Client: The target is a DUF4878 domain-containing protein from Bacteriovoracales: MFFLKRLIILTLSFQALASASTSKDVALAYMNSLDMQNKEELRQYTSKELYEKLNKNNLLERYFKSRPKKKREYKVKITDSKVVKGFVLVRLTDEKGETQSLKLGKNKQGEYKVQEILHLD

The starting nanobody, numbered sequentially, is: QVQLVESGGGLVQAGGSLRLSCAASRSISRFLLDGWYRQAPGKQRELVADILNEKSAEYADSVKGRFTIARDNAKNTAYLQMNSLKPEDTAVYYCNAVGPPALFRALWGQGTQVTVSS

Predicted complex (target, then binder):
Amino acid sequence: MFFLKRLIILTLSFQALASASTSKDVALAYMNSLDMQNKEELRQYTSKELYEKLNKNNLLERYFKSRPKKKREYKVKITDSKVVKGFVLVRLTDEKGETQSLKLGKNKQGEYKVQEILHLD
Amino acid sequence: QVQLVESGGGLVQAGGSLRLSCAASRSISRFLLDGWYRQAPGKQRELVADILNEKSAEYADSVKGRFTIARDNAKNTAYLQMNSLKPEDTAVYYCNAVGPPALFRALWGQGTQVTVSS
């Protein structure tokens, strides 16, 4: 009885972790993939269209080469988010107050992806 | 809003020189004004030169030894010195700036035409 209750709790926790990533989780994973310079992870958290745009003209490679490899020196946090007709806008702010807005939407499998980088400011 | 403006293009005979400038409308210390691209008619835009950091620059093979990229942070300006120009260098030239660390952002100028006659 006690062992079975522990197994049920562990499986529920595991299933909750494997169910789906929130828009916040996806935005943070996107930023981490840039910090870690991980193209495969970046592709996982971006739409196909956005990834191809970011990777065009060697722009992504230049961006990575121009940045120091810092695991924790560029701390970015979510400072605002709101749901807008079928997608989520997430505002990211770095330690020095620079901002960027991301547009996130769901793919056909219901997974959030970063679909667009907004240059509004 | 930061805007990039290219200048210094024009018509030049083969073997000649041009110096392109790219000015930012305000301070861009949080952006790296570090890339020059070109696009010839019917071709894809290609990277010509960039500055990866203060100590190094990289160039397309077709321009190595002829082109030099530089940056003047006090003037918010980047330069592309183009020497020994060839007709194949004819293109619209664009400058590019990439944004702060961990916030992927790219700015492009409107371009300046360079035409090299034989």

Consultant: All structures and outcomes here are computed predictions rather than measurements.

Client: Would Leu52Gly/Leu103Arg be preferred over the starting design for engaging the target?

Consultant: No, the starting design is predicted to bind better. Its CDR2 Leu52 rests against target Lys65, and CDR3 Leu103 lies among target residues including Val76 and Leu92. The variant has no reliable placement. Removing one leucine's side chain and putting charge into the other's partly nonpolar site could each hurt.

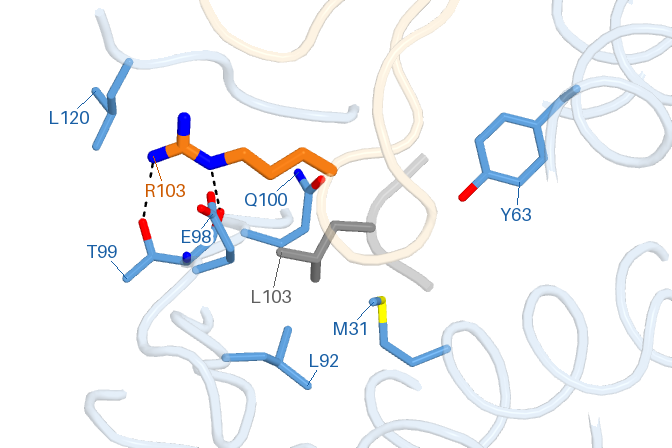
Leu103Arg near target Tyr63, Leu92 and Glu98, with the old side chain gray, the new one orange and target residues blue. Throughout, dashed lines are the polar contacts of just the one model drawn; the text counts only contacts that most of the models share.

Client: Is Asp34Ser/Pro101Leu something I'd regret ordering?

Consultant: Probably; predicted binding gets worse. The binder's CDR1 Asp34 forms a salt bridge with target Arg62, and its Pro101 meets target Arg67. Serine drops the charge and leucine loosens the backbone, but with the new pose uncertain, the cause is unclear.

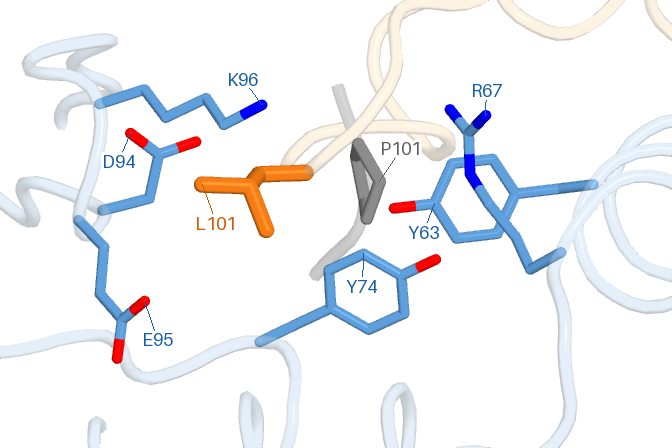
Pro101Leu laid onto the earlier pose, near target Tyr63, Arg67 and Tyr74.

Client: Does Arg30Leu/Phe104Tyr bind more tightly than the baseline?

Consultant: No; modelled binding is far weaker, with no dependable pose. Leucine cannot keep the salt bridge from CDR1 Arg30 to target Asp94. CDR3 Phe104 occupies a hydrophobic pocket of target Leu34, Leu54, Leu60, Tyr63 and Ile117, where an added hydroxyl may be unwelcome.

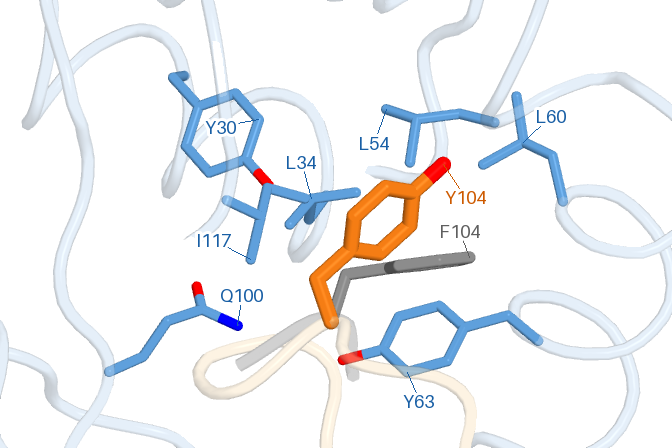
Phe104Tyr laid onto the earlier pose, among target Leu34, Leu54, Tyr63 and Ile117.

Client: Should Asp50Tyr/Glu58Tyr/Arg105Asn bind worse than the baseline?

Consultant: Yes, it is predicted to be worse. In CDR2, Asp50 contacts target Arg62 and Glu58 grazes target Lys65, while CDR3 Arg105 leans on target His119. The new arrangement is unresolved, though losing acids opposite a basic helix is a plausible cost.

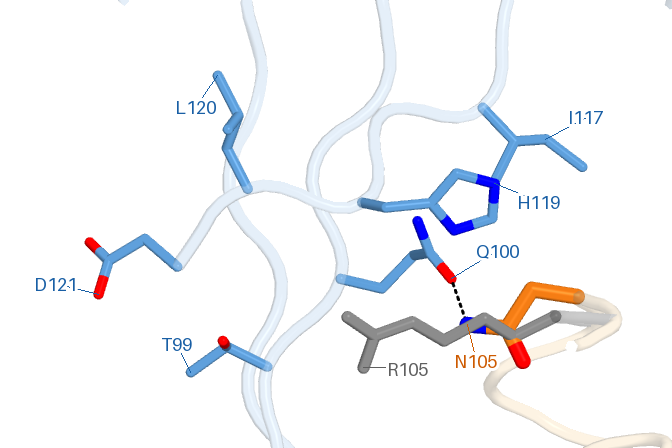
Arg105Asn near target Thr99, Gln100 and His119.

Client: How would Arg30Lys/Gly35Ala change engagement?

Consultant: It weakens predicted engagement and leaves the docking uncertain. Lysine keeps the charge that binder Arg30 offers target Asp94, but has fewer hydrogen-bonding options. Alanine adds a methyl where binder Gly35 skims target Arg62. The contacts do not settle which matters.

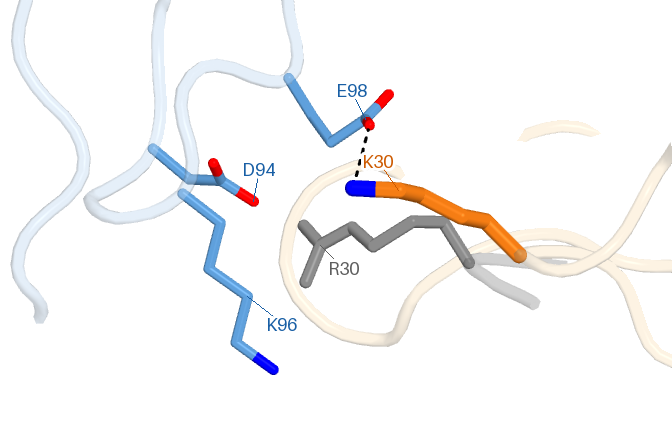
Arg30Lys near target Asp94, Lys96 and Glu98.

Client: Would Asp50Tyr/Pro101Phe be preferred over the baseline?

Consultant: No, the predictions favor the baseline. Large rings replace the compact binder residues facing target Arg62 and Arg67. Crowding is possible, but no trustworthy pose emerges to show it.

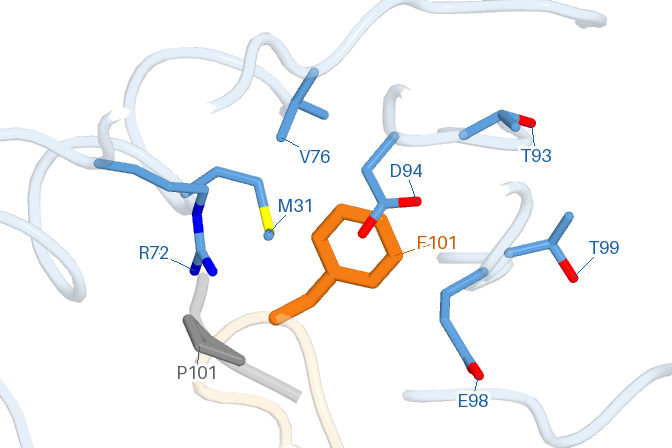
Pro101Phe with target Met31, Val76, Asp94 and Glu98.

Client: Would I regret ordering Leu32Lys/Ala102Ser/Ala106Phe?

Consultant: No, predicted binding improves greatly, and this becomes the baseline. In CDR1, Lys32 keeps leucine's contact with target Ser66. In CDR3, Ala102 had a backbone hydrogen bond to target Tyr63; Ser102 instead meets target Tyr74 and hydrogen-bonds to Asp94. Where Ala106 only brushed target His119, Phe106 lies against target Leu59, Leu120 and Asp121, with a backbone hydrogen bond to Leu120. Framework Trp108 also reaches target Leu59. Covering those leucines plausibly helps, though no substitution can take sole credit.

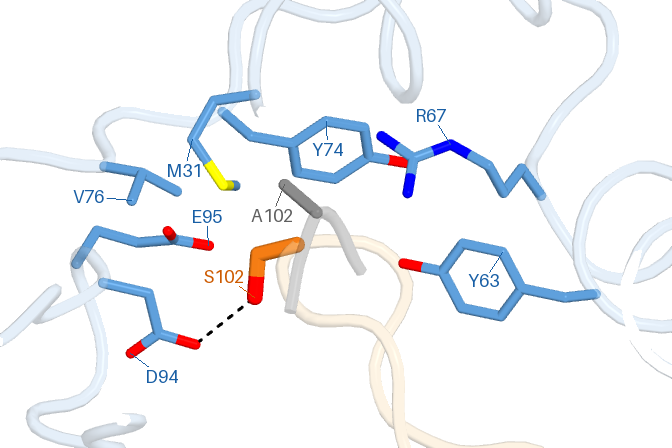
Ala102Ser near target Tyr63, Tyr74 and Asp94.

Client: Does Phe104Leu bind more tightly than this baseline?

Consultant: Yes, it is predicted to, and it is carried forward. Leu104 keeps the contacts with target Leu34, Leu54 and Tyr63 and the backbone hydrogen bond to Gln100, while trading Leu60 for Ile117. Binder Arg105 gains a salt bridge to target Glu98, and binder Arg30 loses one to Glu95. This lone substitution suggests that a branched aliphatic side chain fits the pocket better than a ring.

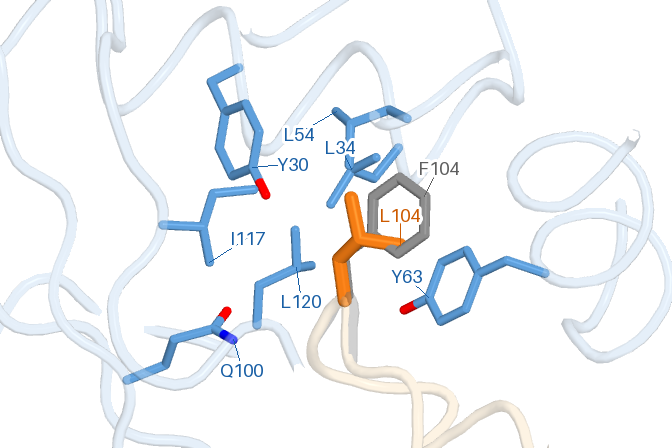
Phe104Leu among target Leu34, Leu54, Tyr63 and Ile117.

Client: Should Leu104Ala bind worse than the baseline?

Consultant: Yes, far worse by prediction, and the binder no longer settles convincingly. A methyl probably cannot span target Leu34, Leu54, Tyr63 and Ile117 as leucine does. With nothing else changed, this marks binder position 104 as an anchor.

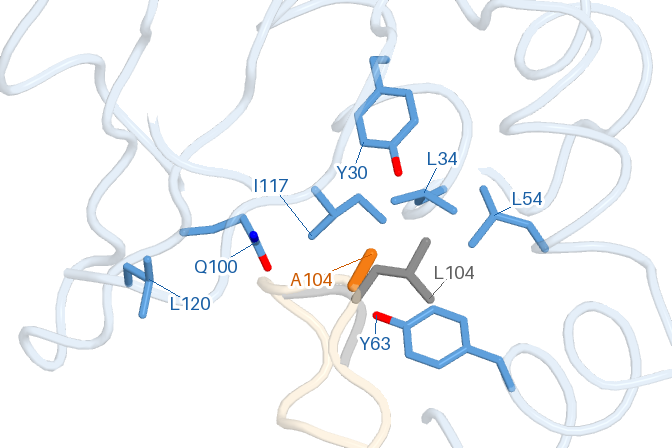
Leu104Ala among target Leu34, Leu54, Tyr63 and Ile117.

Client: What would Val98Leu/Leu104Gly do to engagement?

Consultant: It weakens modelled engagement sharply. CDR3 Leu98 touches target Arg62 and Tyr63 just as valine does, but Gly104 gives up the pocket contacts and offers only a backbone hydrogen bond to target Tyr63. Binder Phe106 also loses its backbone bond to target Leu120. The vacated pocket is the likely cause, in line with the alanine result.

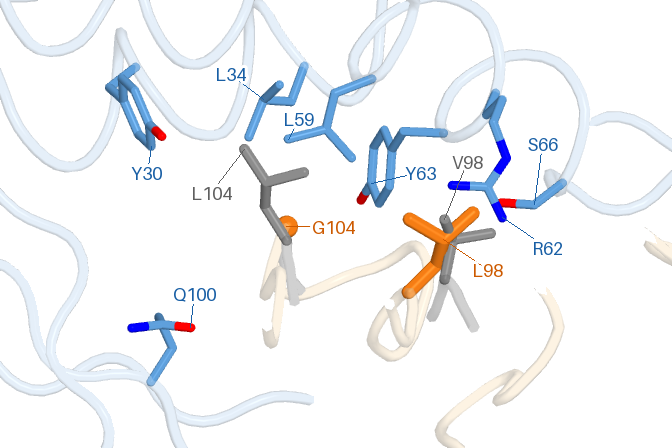
Leu104Gly and Val98Leu near target Leu34, Arg62 and Tyr63.

Client: Would Pro101Arg/Phe106Val be preferred over the baseline?

Consultant: No, the baseline is expected to bind far better, and the variant's position is uncertain. Binder Pro101 touches target Tyr74 and makes backbone hydrogen bonds to Tyr63 and Arg67; arginine brings like charge near that basic loop. Valine probably covers less of target Leu59, Tyr63 and Leu120 than Phe106 does.

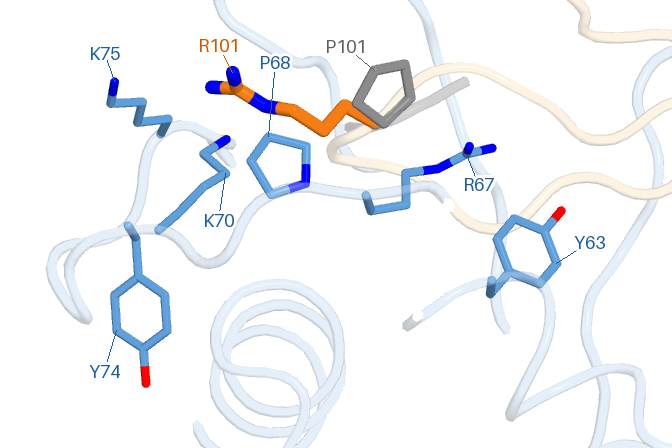
Pro101Arg near target Arg67, Lys70 and Tyr74.

Client: Is Pro100Gly/Leu103Phe/Phe106Gly an order I'd regret?

Consultant: Probably; computed binding gets much worse. Phe103 reaches more of the target than leucine, including Met31, Val76 and Leu92. However, Gly100 loses proline's backbone bond to target Tyr63, and Gly106 keeps its bond to target Leu120 but none of the ring's packing. Binder Arg30 also leaves target Asp94. Wider contact at one position does not appear to offset such losses.

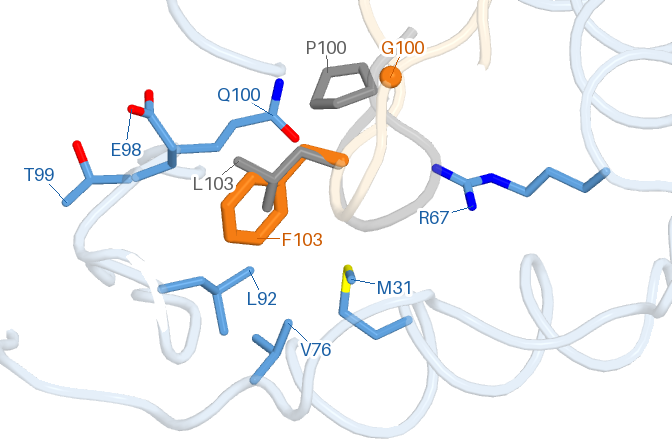
Leu103Phe and Pro100Gly near target Met31, Arg67, Val76 and Leu92.

Client: Does Asp34Ile/Val98Leu/Leu104Gly bind more tightly than the baseline?

Consultant: No; predicted binding is far weaker. Binder Ile34 gives up the salt bridge to target Arg62 and finds no lasting partner. Leu98 adds target Leu59 to its neighbors, but Gly104 again leaves the pocket unfilled, the most plausible culprit.

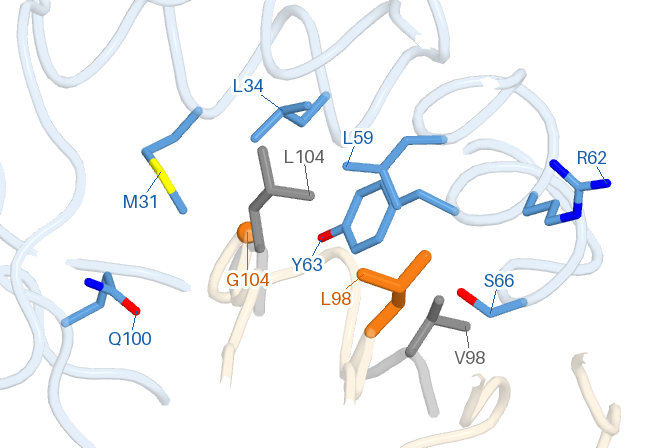
Leu104Gly and Val98Leu near target Leu34, Leu59, Arg62 and Tyr63.

Client: Should Pro100Gly/Ser102Gly bind worse than the baseline?

Consultant: No, it is predicted to be about the same, so the baseline stays. The binder's hydrogen bonds from Pro100 to target Tyr63 and from Ser102 to target Asp94 give way to glancing contacts. Binder Leu103 gains target Val76 and Leu92, which may compensate. Neither replaced side chain seems essential here.

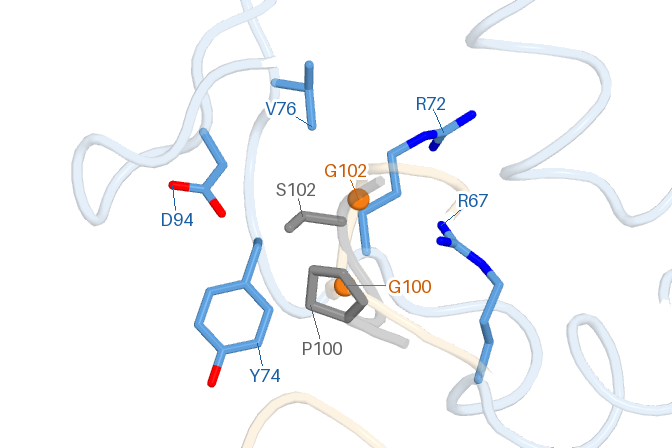
Ser102Gly and Pro100Gly near target Arg67, Tyr74 and Asp94.

Client: How would Val98Asp/Arg105Leu change engagement?

Consultant: It greatly weakens predicted engagement, leaving no credible pose. Aspartate puts charge where binder Val98 nestles against target Arg62 and Tyr63, and burying it may cost more than the nearby arginine repays. Leucine cannot reproduce Arg105's salt bridge to target Glu98 or its hydrogen bond to the Thr99 backbone.

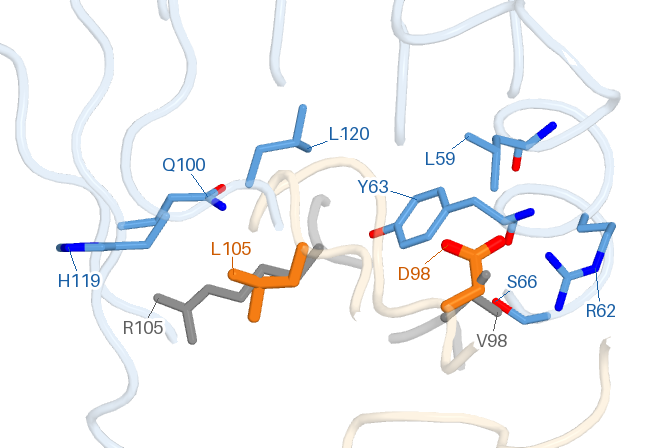
Val98Asp and Arg105Leu laid onto the earlier pose, near target Arg62, Tyr63 and His119.

Client: Would Asp34Val/Leu104Val be preferred over the baseline?

Consultant: Yes, it is predicted to bind better and becomes the baseline. Binder Val34 only grazes target Arg62, losing aspartate's salt bridge, but binder Asp50 pairs with that arginine and binder Leu33 now meets target Arg62 and Lys65. Val104 keeps target Leu34, Tyr63 and the backbone bond to Gln100, exchanging Leu54 and Ile117 for Leu120. Valine seems large enough for the pocket, though either substitution could supply the gain.

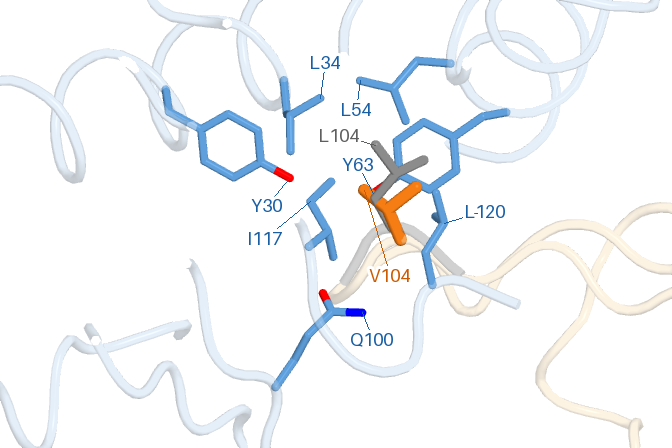
Leu104Val among target Leu34, Tyr63, Gln100 and Leu120.

Client: Would I regret ordering Arg30Pro/Asp50Asn/Val104Phe?

Consultant: Probably; predicted binding falls steeply, and no clear pose remains. Proline and asparagine remove the charges that pair binder Arg30 with target Asp94 and Glu95, and binder Asp50 with target Arg62. Phenylalanine occupied the pocket in earlier designs, so its bulk alone is an uncertain explanation.

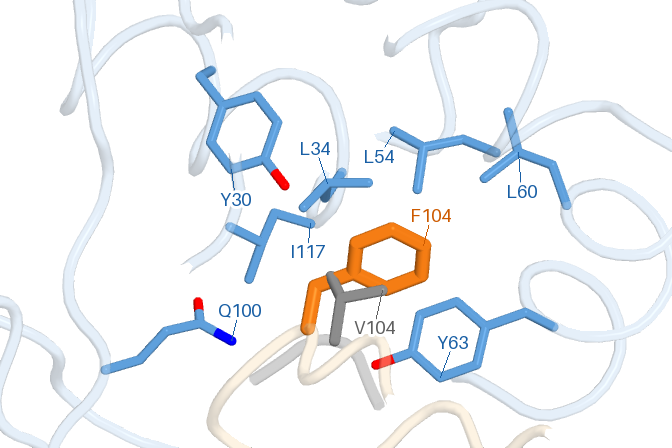
Val104Phe among target Leu34, Leu54, Leu60 and Tyr63.

Client: Does Arg30Tyr/Arg105Leu bind more tightly than the baseline?

Consultant: No; binding is expected to be far weaker. Tyr30 lies against target Glu98 without arginine's salt bridges to Asp94 and Glu95. Leu105 touches target His119 but loses the hydrogen bonds to the Thr99 and His119 backbones. Framework Tyr37 also loses its hydrogen bond to target Arg62. Nonpolar contact seems a poor replacement for these polar links.

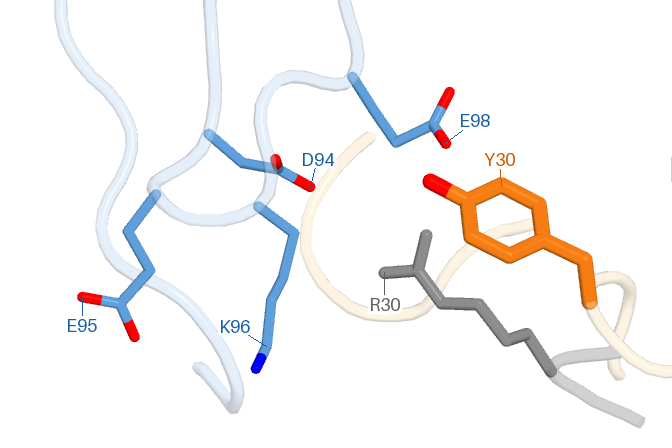
Arg30Tyr near target Asp94, Glu95, Lys96 and Glu98.

Client: Which design is best overall?

Consultant: The one carrying Leu32Lys/Asp34Val/Ala102Ser/Phe104Val/Ala106Phe, which has a confidently modelled interface and is predicted to bind far better than the start: QVQLVESGGGLVQAGGSLRLSCAASRSISRFKLVGWYRQAPGKQRELVADILNEKSAEYADSVKGRFTIARDNAKNTAYLQMNSLKPEDTAVYYCNAVGPPSLVRFLWGQGTQVTVSS

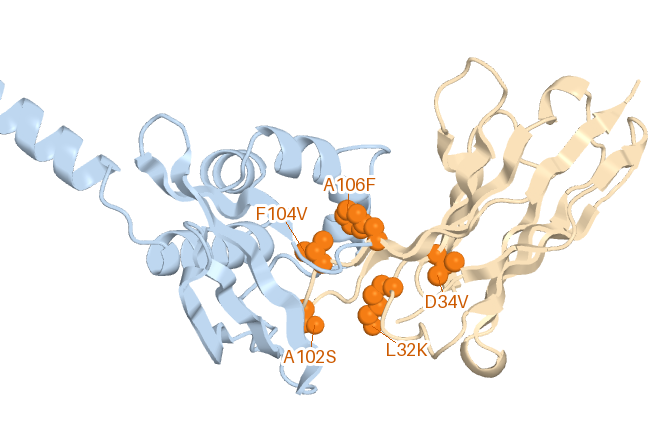
The final complex, with the target pale blue, the binder pale orange and side chains that differ from the start as orange spheres.

Client: What does this target want from a binder?

Consultant: The predictions favor a hydrophobic CDR3 with polar support around it. The clearest requirement is a branched aliphatic side chain, leucine or valine, at binder position 104, against target Leu34 and Tyr63. Evidence elsewhere comes from combined substitutions. It favors Phe106 over target Leu59 and Leu120, nonpolar Val98 and Leu103, and Pro101 beside target Arg67 and Tyr74.

Around that core, the predictions favor binder Arg30 facing target Asp94 and Glu95, and Arg105 bonding to the target backbone. On the target's basic helix, binder Tyr37, Asp50 and Asn96 engage Arg62, while Glu58 pairs with Lys65. Binder positions 100 and 102 tolerate glycine, and position 34 need not be acidic.

The predictions argue against alanine or glycine at binder position 104, and more tentatively against shrinking Phe106, putting charge at 98, 101 or 103, or replacing Arg30, Asp50 or Arg105.